# A minibinder against a Rieske domain

The target is a Rieske domain-containing protein from Alphaproteobacteria. All structures and binding effects here are computed, not measured, and may be mistaken.

Target sequence: MSESEHVWRAVARVDEVMAGVVLEVAVGNKRVILVRVDGEVVAYQGTCPHQFARLGRGTIADGWLHCPHHRAKFQLTDGTCGPGWDLPALQRHDLRINDGAVHLQDPLE

Starting design: GPEPADDLEDLRLMLRLERYADRGDRRRARRVVRRLKRRHPDADDDQYDYMFRIADNGLDAYARFPIRQYIRYLRRAVRAQQ

This is the structural model for those sequences.
């Protein structure tokens, strides 16, 4: 059941999202990251739960997204936090692909 | 970060930030952010610029979520040290 009014906004081209690379986009003043998971584009919150580090500056290695601040890491497949920190999972954002562009909801959920 | 005294003070500060931002008390919210920044000199400017925007503009649903995630982390860290 839809609970909010929103529009779908194009934020990036699908082919800009490269495997092994974090692409940061924005909806308004909110940071979102786009990554490839098994060939598909997936969107996660762009602000790390630990002290609000900018995940768009993070790195991907061996299926993990590494926060650029300290040693927190998150599984690309589902956003769950790896060992070393008791952090909640990254929020995943719905997206649509249309005309070769990735669309996110505005406002974000 | 992982030291007990640091986590408890950060938790207290984050709870104050949430409260002052919800009230629209920009001056007190900004003072909290400045204290958090001084406690964590290794954090980059992007991290605290985010919190200053929260202090200035209040909490919307998206901004509230990372704050609640961090508060939840801090509460659990403090409990684990007792």
């Amino acid at each position: 059941m839809s609970e909010s009014e929103h529009v779908w906004r194009a934020v990036a081209r699908v082919d800009e999202v490269m495997a092994g690379v974090v692409l940061e986009v924005a909806v308004g003043n909110k940071r979102v990251i786009l990554v490839r998971v098994d060939g598909e584009v997936v969107a996660y919150q762009g602000t790390c739960p630990h002290q609000f580090a900018r995940l768009g500056r993070g790195t991907i290695a061996d299926g993990w997204l590494h926060c650029p601040h300290h040693r927190a890491k998150f599984q690309l497949t589902d956003g769950t936090c790896g060992p070393g920190w008791d952090l909640p999972a990254l929020q995943r954002h719905d997206l649509r692909i249309n005309d070769g562009a990735v669309h996110l909801q505005d406002p974000l959920e | 970060g992982p030291e007990p005294a640091d986590d408890l003070e950060d938790l207290r500060l984050m709870l104050r930030l949430e409260r002052y931002a919800d009230r629209g008390d920009r001056r007190r919210a900004r003072r909290v952010v400045r204290r958090l920044k001084r406690r964590h000199p290794d954090a980059d400017d992007d991290q605290y610029d985010y919190m200053f925007r929260i202090a200035d503009n209040g909490l919307d649903a998206y901004a509230r979520f990372p704050i609640r995630q961090y508060i939840r982390y801090l509460r659990r860290a403090v409990r684990a040290q007792q």

The 82-residue binder sits mainly on target loops, using helices 3 and 4. Binder M14, Q47, Y50, M51, P66, I67 and Y70 surround target F52. Binder Y62 lies against target K30, H93 and L108, and binder Y73 against target H50 and W85 to L87. Salt bridges join binder D46 to target R54 and R57, D60 to target K30, and R76 to target D86.

Each mutant is compared with the reference, the best design so far. Edits always name binder residues.

## Around target F52

The complex formed by the target and the binder bearing M51R+D60M+I67L is likely much looser than with the reference. No reliable pose emerges, so only the old contacts offer clues. M51R brings a charge to a position that covers the ring of target F52, I67L reshapes another neighbor of that ring, and D60M removes the partner of target K30.

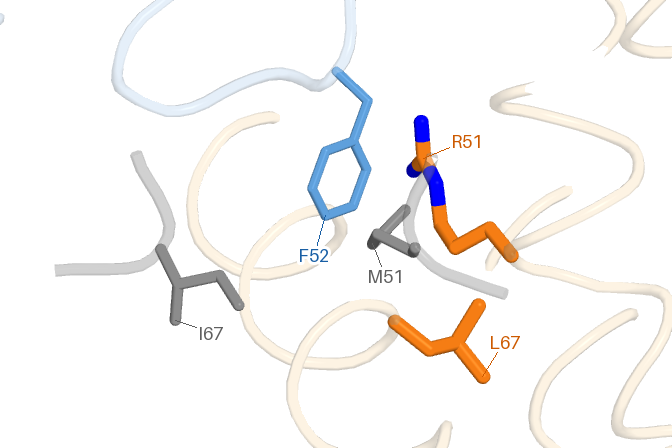
M51R and I67L near target F52, with old side chains gray, new ones orange and target residues blue. Each close-up shows one of several predicted models, with close polar atoms joined by dashes; a bond that most other predictions lack is treated as absent in the text.

I67F+Y70L+Y73Q is expected to weaken binding. Again the pose is uncertain. In the reference, I67 touches target F52, Y70 spans target P49 to F52 and hydrogen bonds to Q51, and Y73 covers target H50 and W85 to L87. Leucine and glutamine probably cannot replace the broad surfaces of those tyrosines.

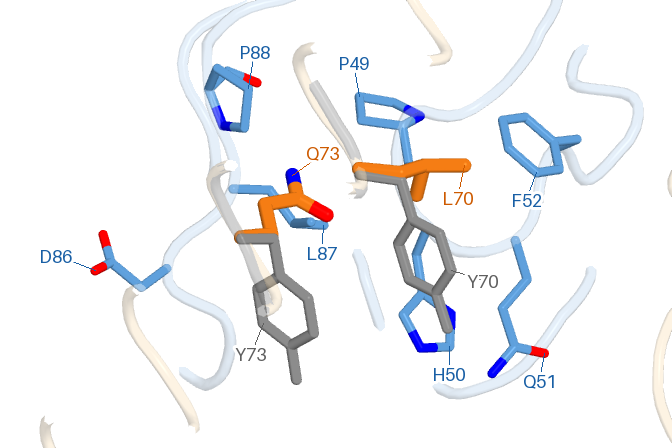
Y70L and Y73Q, overlaid on the earlier pose, with target P49 to F52 and D86 to P88.

## The start and middle of helix 4

Judged against the reference, the A61P+P66N variant's predicted hold on the target is neither firmer nor looser. Position 61 has no lasting contact as either residue. Asparagine at 66 rests on target T47 and F52 as proline does, while binder I67 loses touch with F52.

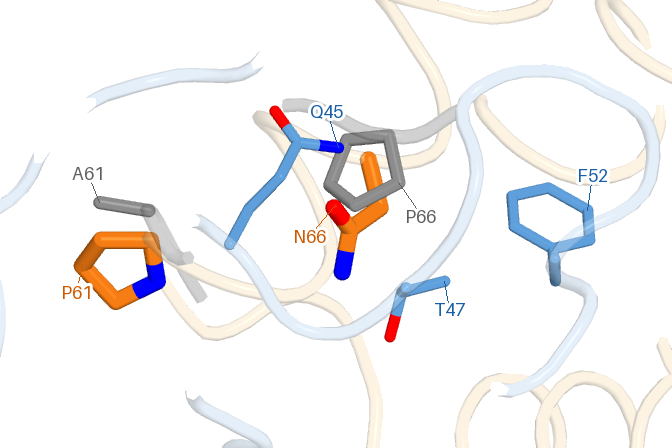
P66N and A61P with target Q45, T47 and F52.

As a variant of the reference, P66N+R72E is predicted to be a stronger binder. N66 keeps the contacts with target T47 and F52, and E72 grazes target P88, where arginine has no steady contact. Binder Y62 gains a hydrogen bond to target T47, while binder Q69 loses one to the backbone of target A89. Since P66N also appears in the preceding neutral mutant, R72E may matter more, but neither is isolated. Both carry forward.

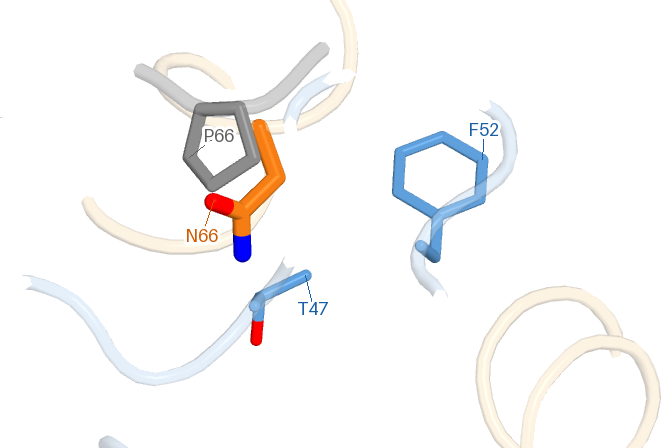
P66N with target T47 and F52.

## The two ends of helix 3

D44E makes modelled binding stronger. Both acids, in the loop before helix 3, form a salt bridge with target R57. Elsewhere, binder Q47, Y50 and R53 gain contact with target F52, K30 and N29 respectively, while M14 leaves target F52 and Y62 loses hydrogen bonds. The longer side chain may let helix 3 settle differently while keeping its charge pair. D44E joins the reference.

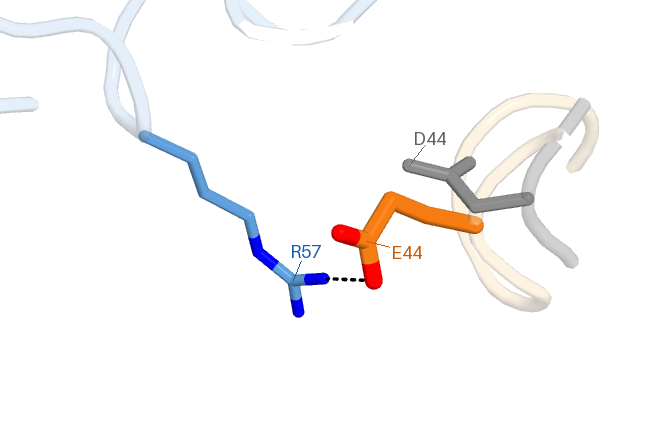
D44E with target R57.

The predicted verdict on N57E+A61P is improved binding. Asparagine at 57 only brushes target N29, whereas the longer glutamate hydrogen bonds to it. P61 still has no steady contact, though proline often suits the start of a helix. The new bond is a plausible cause, but the edits come together and both are kept.

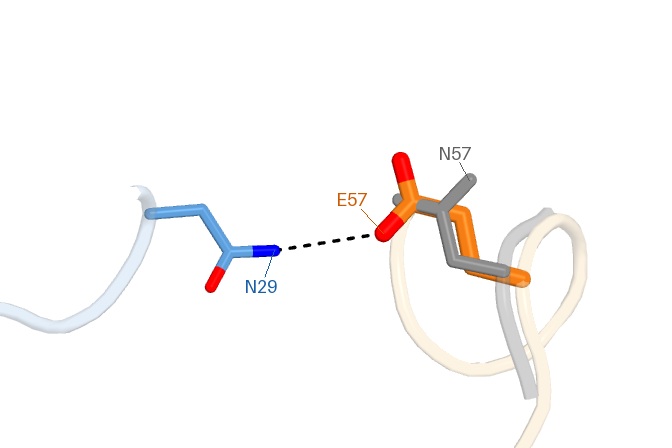
N57E with target N29.

## The edges near target Q51 and D86

The complex with the binder bearing A43M+R76N is likely about as tight as with the reference. Alanine at 43 scarcely reaches target H69, while methionine lies against target Q51, which binder H40 now leaves. N76 gives up arginine's salt bridge and backbone hydrogen bond to target D86, and binder E44 loses its bridge to target R57. Gains and losses may cancel.

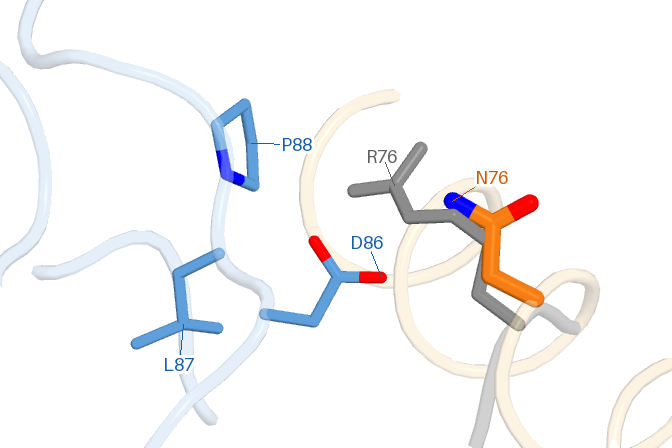
R76N with target D86, L87 and P88.

## Helix 3 across target N29 to F52

Y50F+A77Q is expected to weaken binding. Without the hydroxyl, the ring at 50 stays on target F52 but loses target K30. Q77 just grazes target D86, where alanine has no steady contact, and binder Y62 loses its hydrogen bond to target H93. Either edit could be responsible.

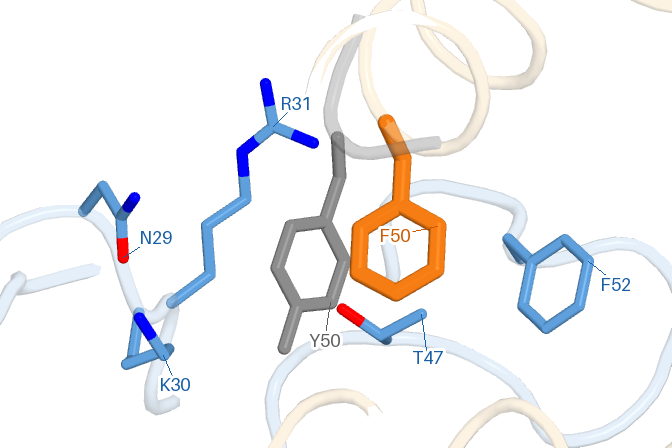
Y50F with target N29, K30, R31, T47 and F52.

Against the reference, the Y50F+R53M+I67L variant's computed hold on the target is looser. F50 again loses target K30, although M53 now reaches it as well as arginine's partner, target N29. L67 makes only glancing contact with target F52, and binder N66 leaves that ring too. Thinner cover of F52 from helix 4 may contribute.

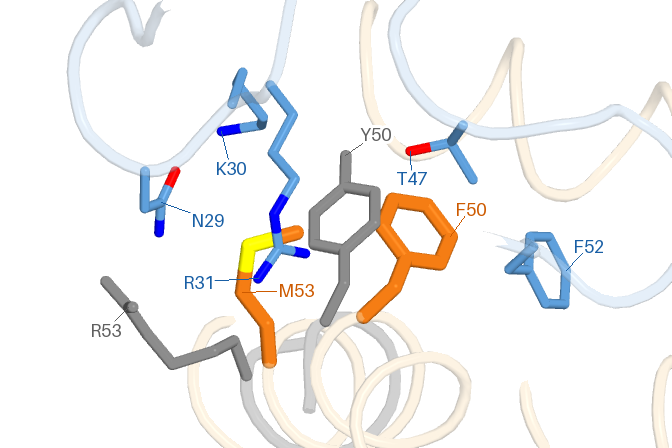
Y50F and R53M with target N29, K30, R31, T47 and F52.

R53M alone is predicted to bind as well as the reference. Methionine lies against target N29 just as arginine does, which suggests that this contact needs a long side chain more than a charge. The reference keeps R53.

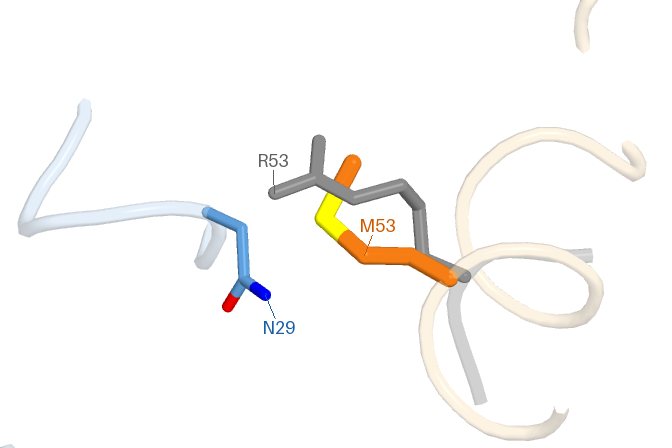
R53M with target N29.

## The target loops around Q51 and H69

D46Y+Q47W+Y70I makes predicted binding much weaker. The mutant has no dependable pose. D46Y removes the acid paired with target R54 and R57. Q47W puts a bulky ring where glutamine hydrogen bonds to target H69 and the backbone of target Q51. Y70I removes the ring lying along target H50 to F52. Any of these could be costly.

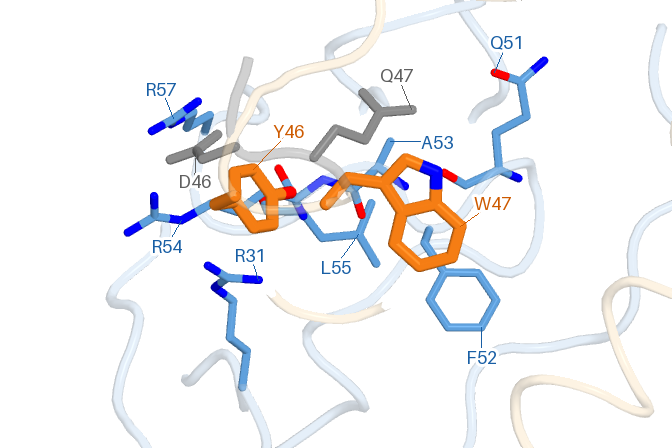
D46Y and Q47W, overlaid on the earlier pose, with target R31, Q51 to L55 and R57.

The computed verdict on D42E+E57N+I67A is greatly reduced binding. D42 rests on and hydrogen bonds to target H69, whereas E42 bonds to it through its backbone and also reaches target H70. Reverting to N57 loses the bond to target N29, and the small A67 hardly reaches target F52. These losses plausibly outweigh the new bond.

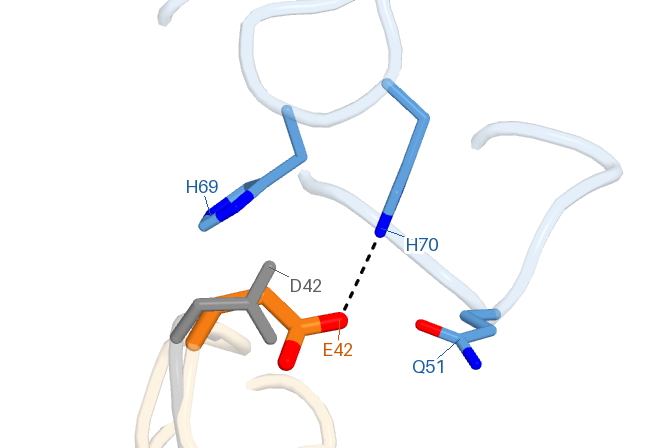
D42E with target Q51, H69 and H70.

## Along the face of helix 4

The complex with the binder bearing A43I+Y62W is likely far looser than with the reference. I43 adds contact with target Q51 and H69, but binder H40 and Q47 lose their respective hydrogen bonds to those residues. W62 keeps tyrosine's neighbors, target K30, H93 and L108, and adds Q91, yet loses the hydrogen bond to H93. The added bulk may not make up for the lost polar contacts.

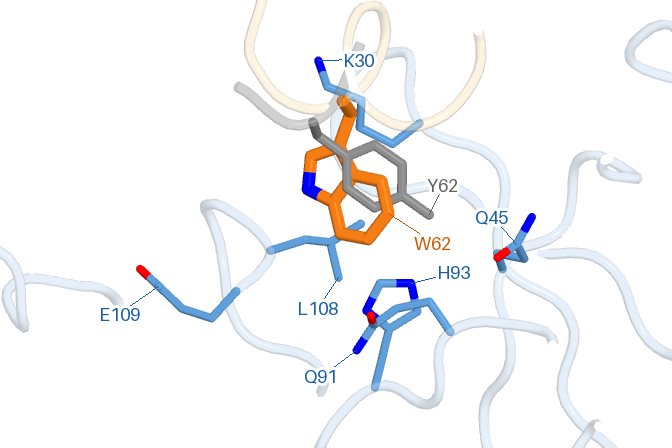
Y62W with target K30, Q45, Q91, H93, L108 and E109.

Y70H+R76D is expected to weaken binding sharply. H70 still lies along target H50 to F52 and adds a hydrogen bond to the backbone of target P49, though its ring is smaller and more polar. D76 loses all steady contact with target D86. Because R76N is tolerated alongside A43M, the missing bridge seems an incomplete explanation. Repulsion between the acids, or the changed ring at 70, may contribute.

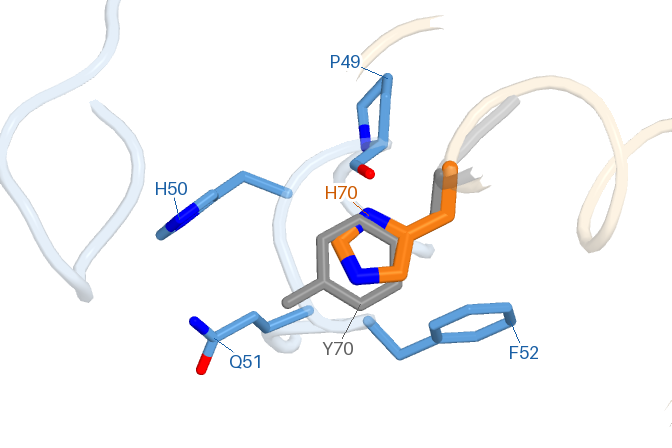
Y70H with target P49, H50, Q51 and F52.

## Helices 3 and 4 together

Judged against the reference, the Y50F+R53M+F65N variant's modelled hold on the target is firmer. F50 trades target K30 for T47 while staying on F52, and M53 covers target N29 and K30. At 65, a ring resting on target Q91 becomes an amide that hydrogen bonds to it, a natural match for glutamine. Binder E44 loses its salt bridge. The first two edits fare worse with I67L, which points to F65N, though it is never tried alone. All three carry forward.

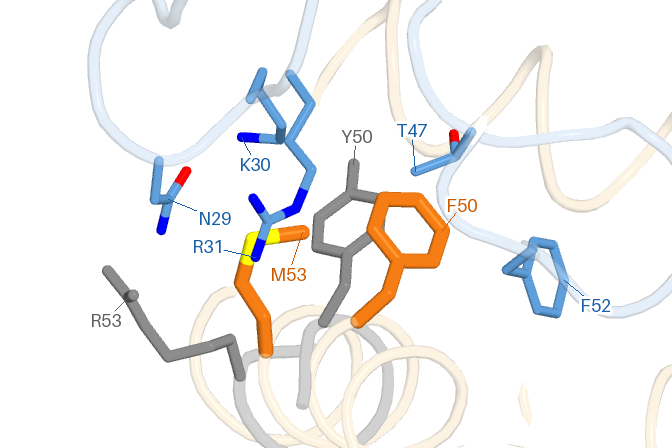
Y50F and R53M with target N29, K30, R31, T47 and F52.

As a variant of the reference, Y20A+A29G+I67L is predicted to be an equally effective binder. Positions 20 and 29, in helices 1 and 2, have no lasting target contact before or after. L67 only skims target F52, so close packing from this position appears dispensable in this background.

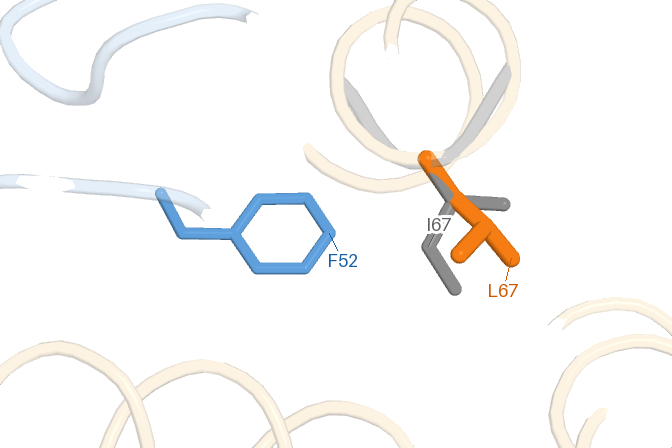
I67L with target F52.

## The flanks of helix 3

A43L+A63T makes computed binding stronger. Leucine extends from the loop onto target Q51 and H69, where alanine only brushes H69. In helix 4, threonine turns a faint contact with target K30 into a steady one. Binder I67 leaves target F52, and N66 trades a hydrogen bond to target T47 for packing. Both edits plausibly fill gaps at the rim, and both enter the reference.

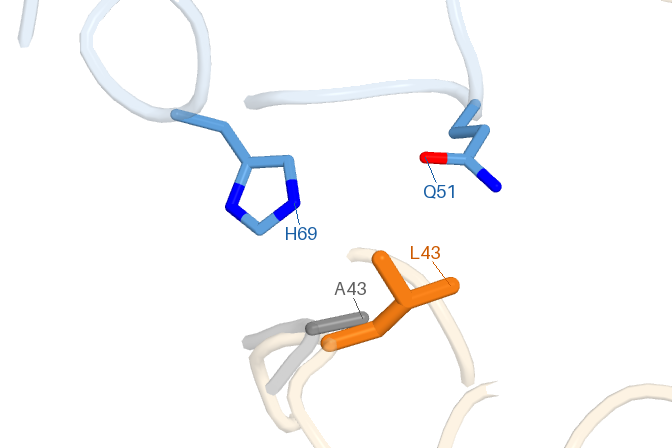
A43L with target Q51 and H69.

The predicted verdict on F50P+D60N is much reduced binding. P50 still touches target T47 and F52, but proline lacks a backbone NH and may distort helix 3. Consistent with this, binder Q47 loses its hold on target A53 and the Q51 backbone. The uncharged N60 also loses the salt bridge to target K30.

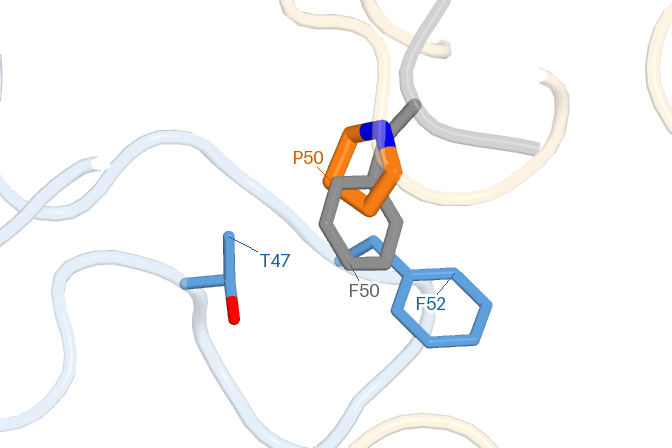
F50P with target T47 and F52.

## What the target asks of a binder

The best design carries A43L+D44E+Y50F+R53M+N57E+A61P+A63T+F65N+P66N+R72E. Its modelled interface is confident, and it is predicted to bind far better than the start.

Final design: GPEPADDLEDLRLMLRLERYADRGDRRRARRVVRRLKRRHPDLEDDQYDFMFMIADEGLDPYTRNNIRQYIEYLRRAVRAQQ

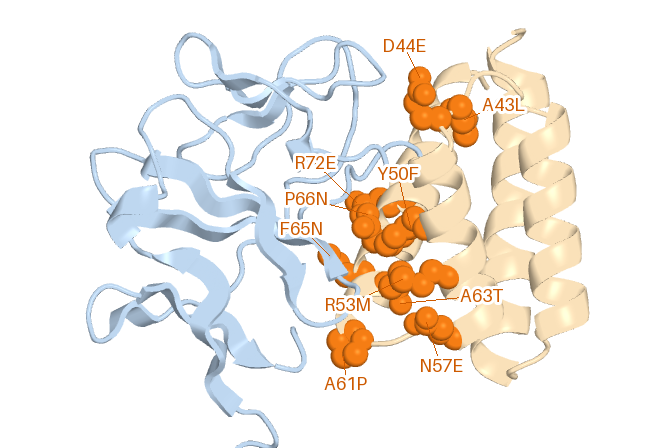
The final complex, with the target pale blue, the binder pale orange and side chains that differ from the start as orange spheres.

The predictions favor a hydrophobic cover for target F52, built from binder M14, M51 and an aromatic ring at 50. They also favor keeping tyrosines at 62, 70 and 73, which spread across target loops, with Y62 and Y70 adding hydrogen bonds. Every mutant replacing one of these tyrosines fares worse, though always alongside other edits.

Around that core, the favored side chains are amides at binder 47, 65, 66 and 69, bonding to target Q51, Q91, the T47 backbone and Q45 respectively. Acids suit binder 46 near target R54, 57 near target N29 and 60 opposite target K30. Glutamate is preferred to aspartate at 44, although its salt bridge does not persist. Leucine at 43 and threonine at 63 fill the rim, while 53 accepts arginine or methionine.

With the caution that most edits come in groups, the predictions argue against proline at 50, a charge at 51, bulky rings at 46 and 47, tryptophan at 62, losing the acid at 60, and an acid at 76 facing target D86.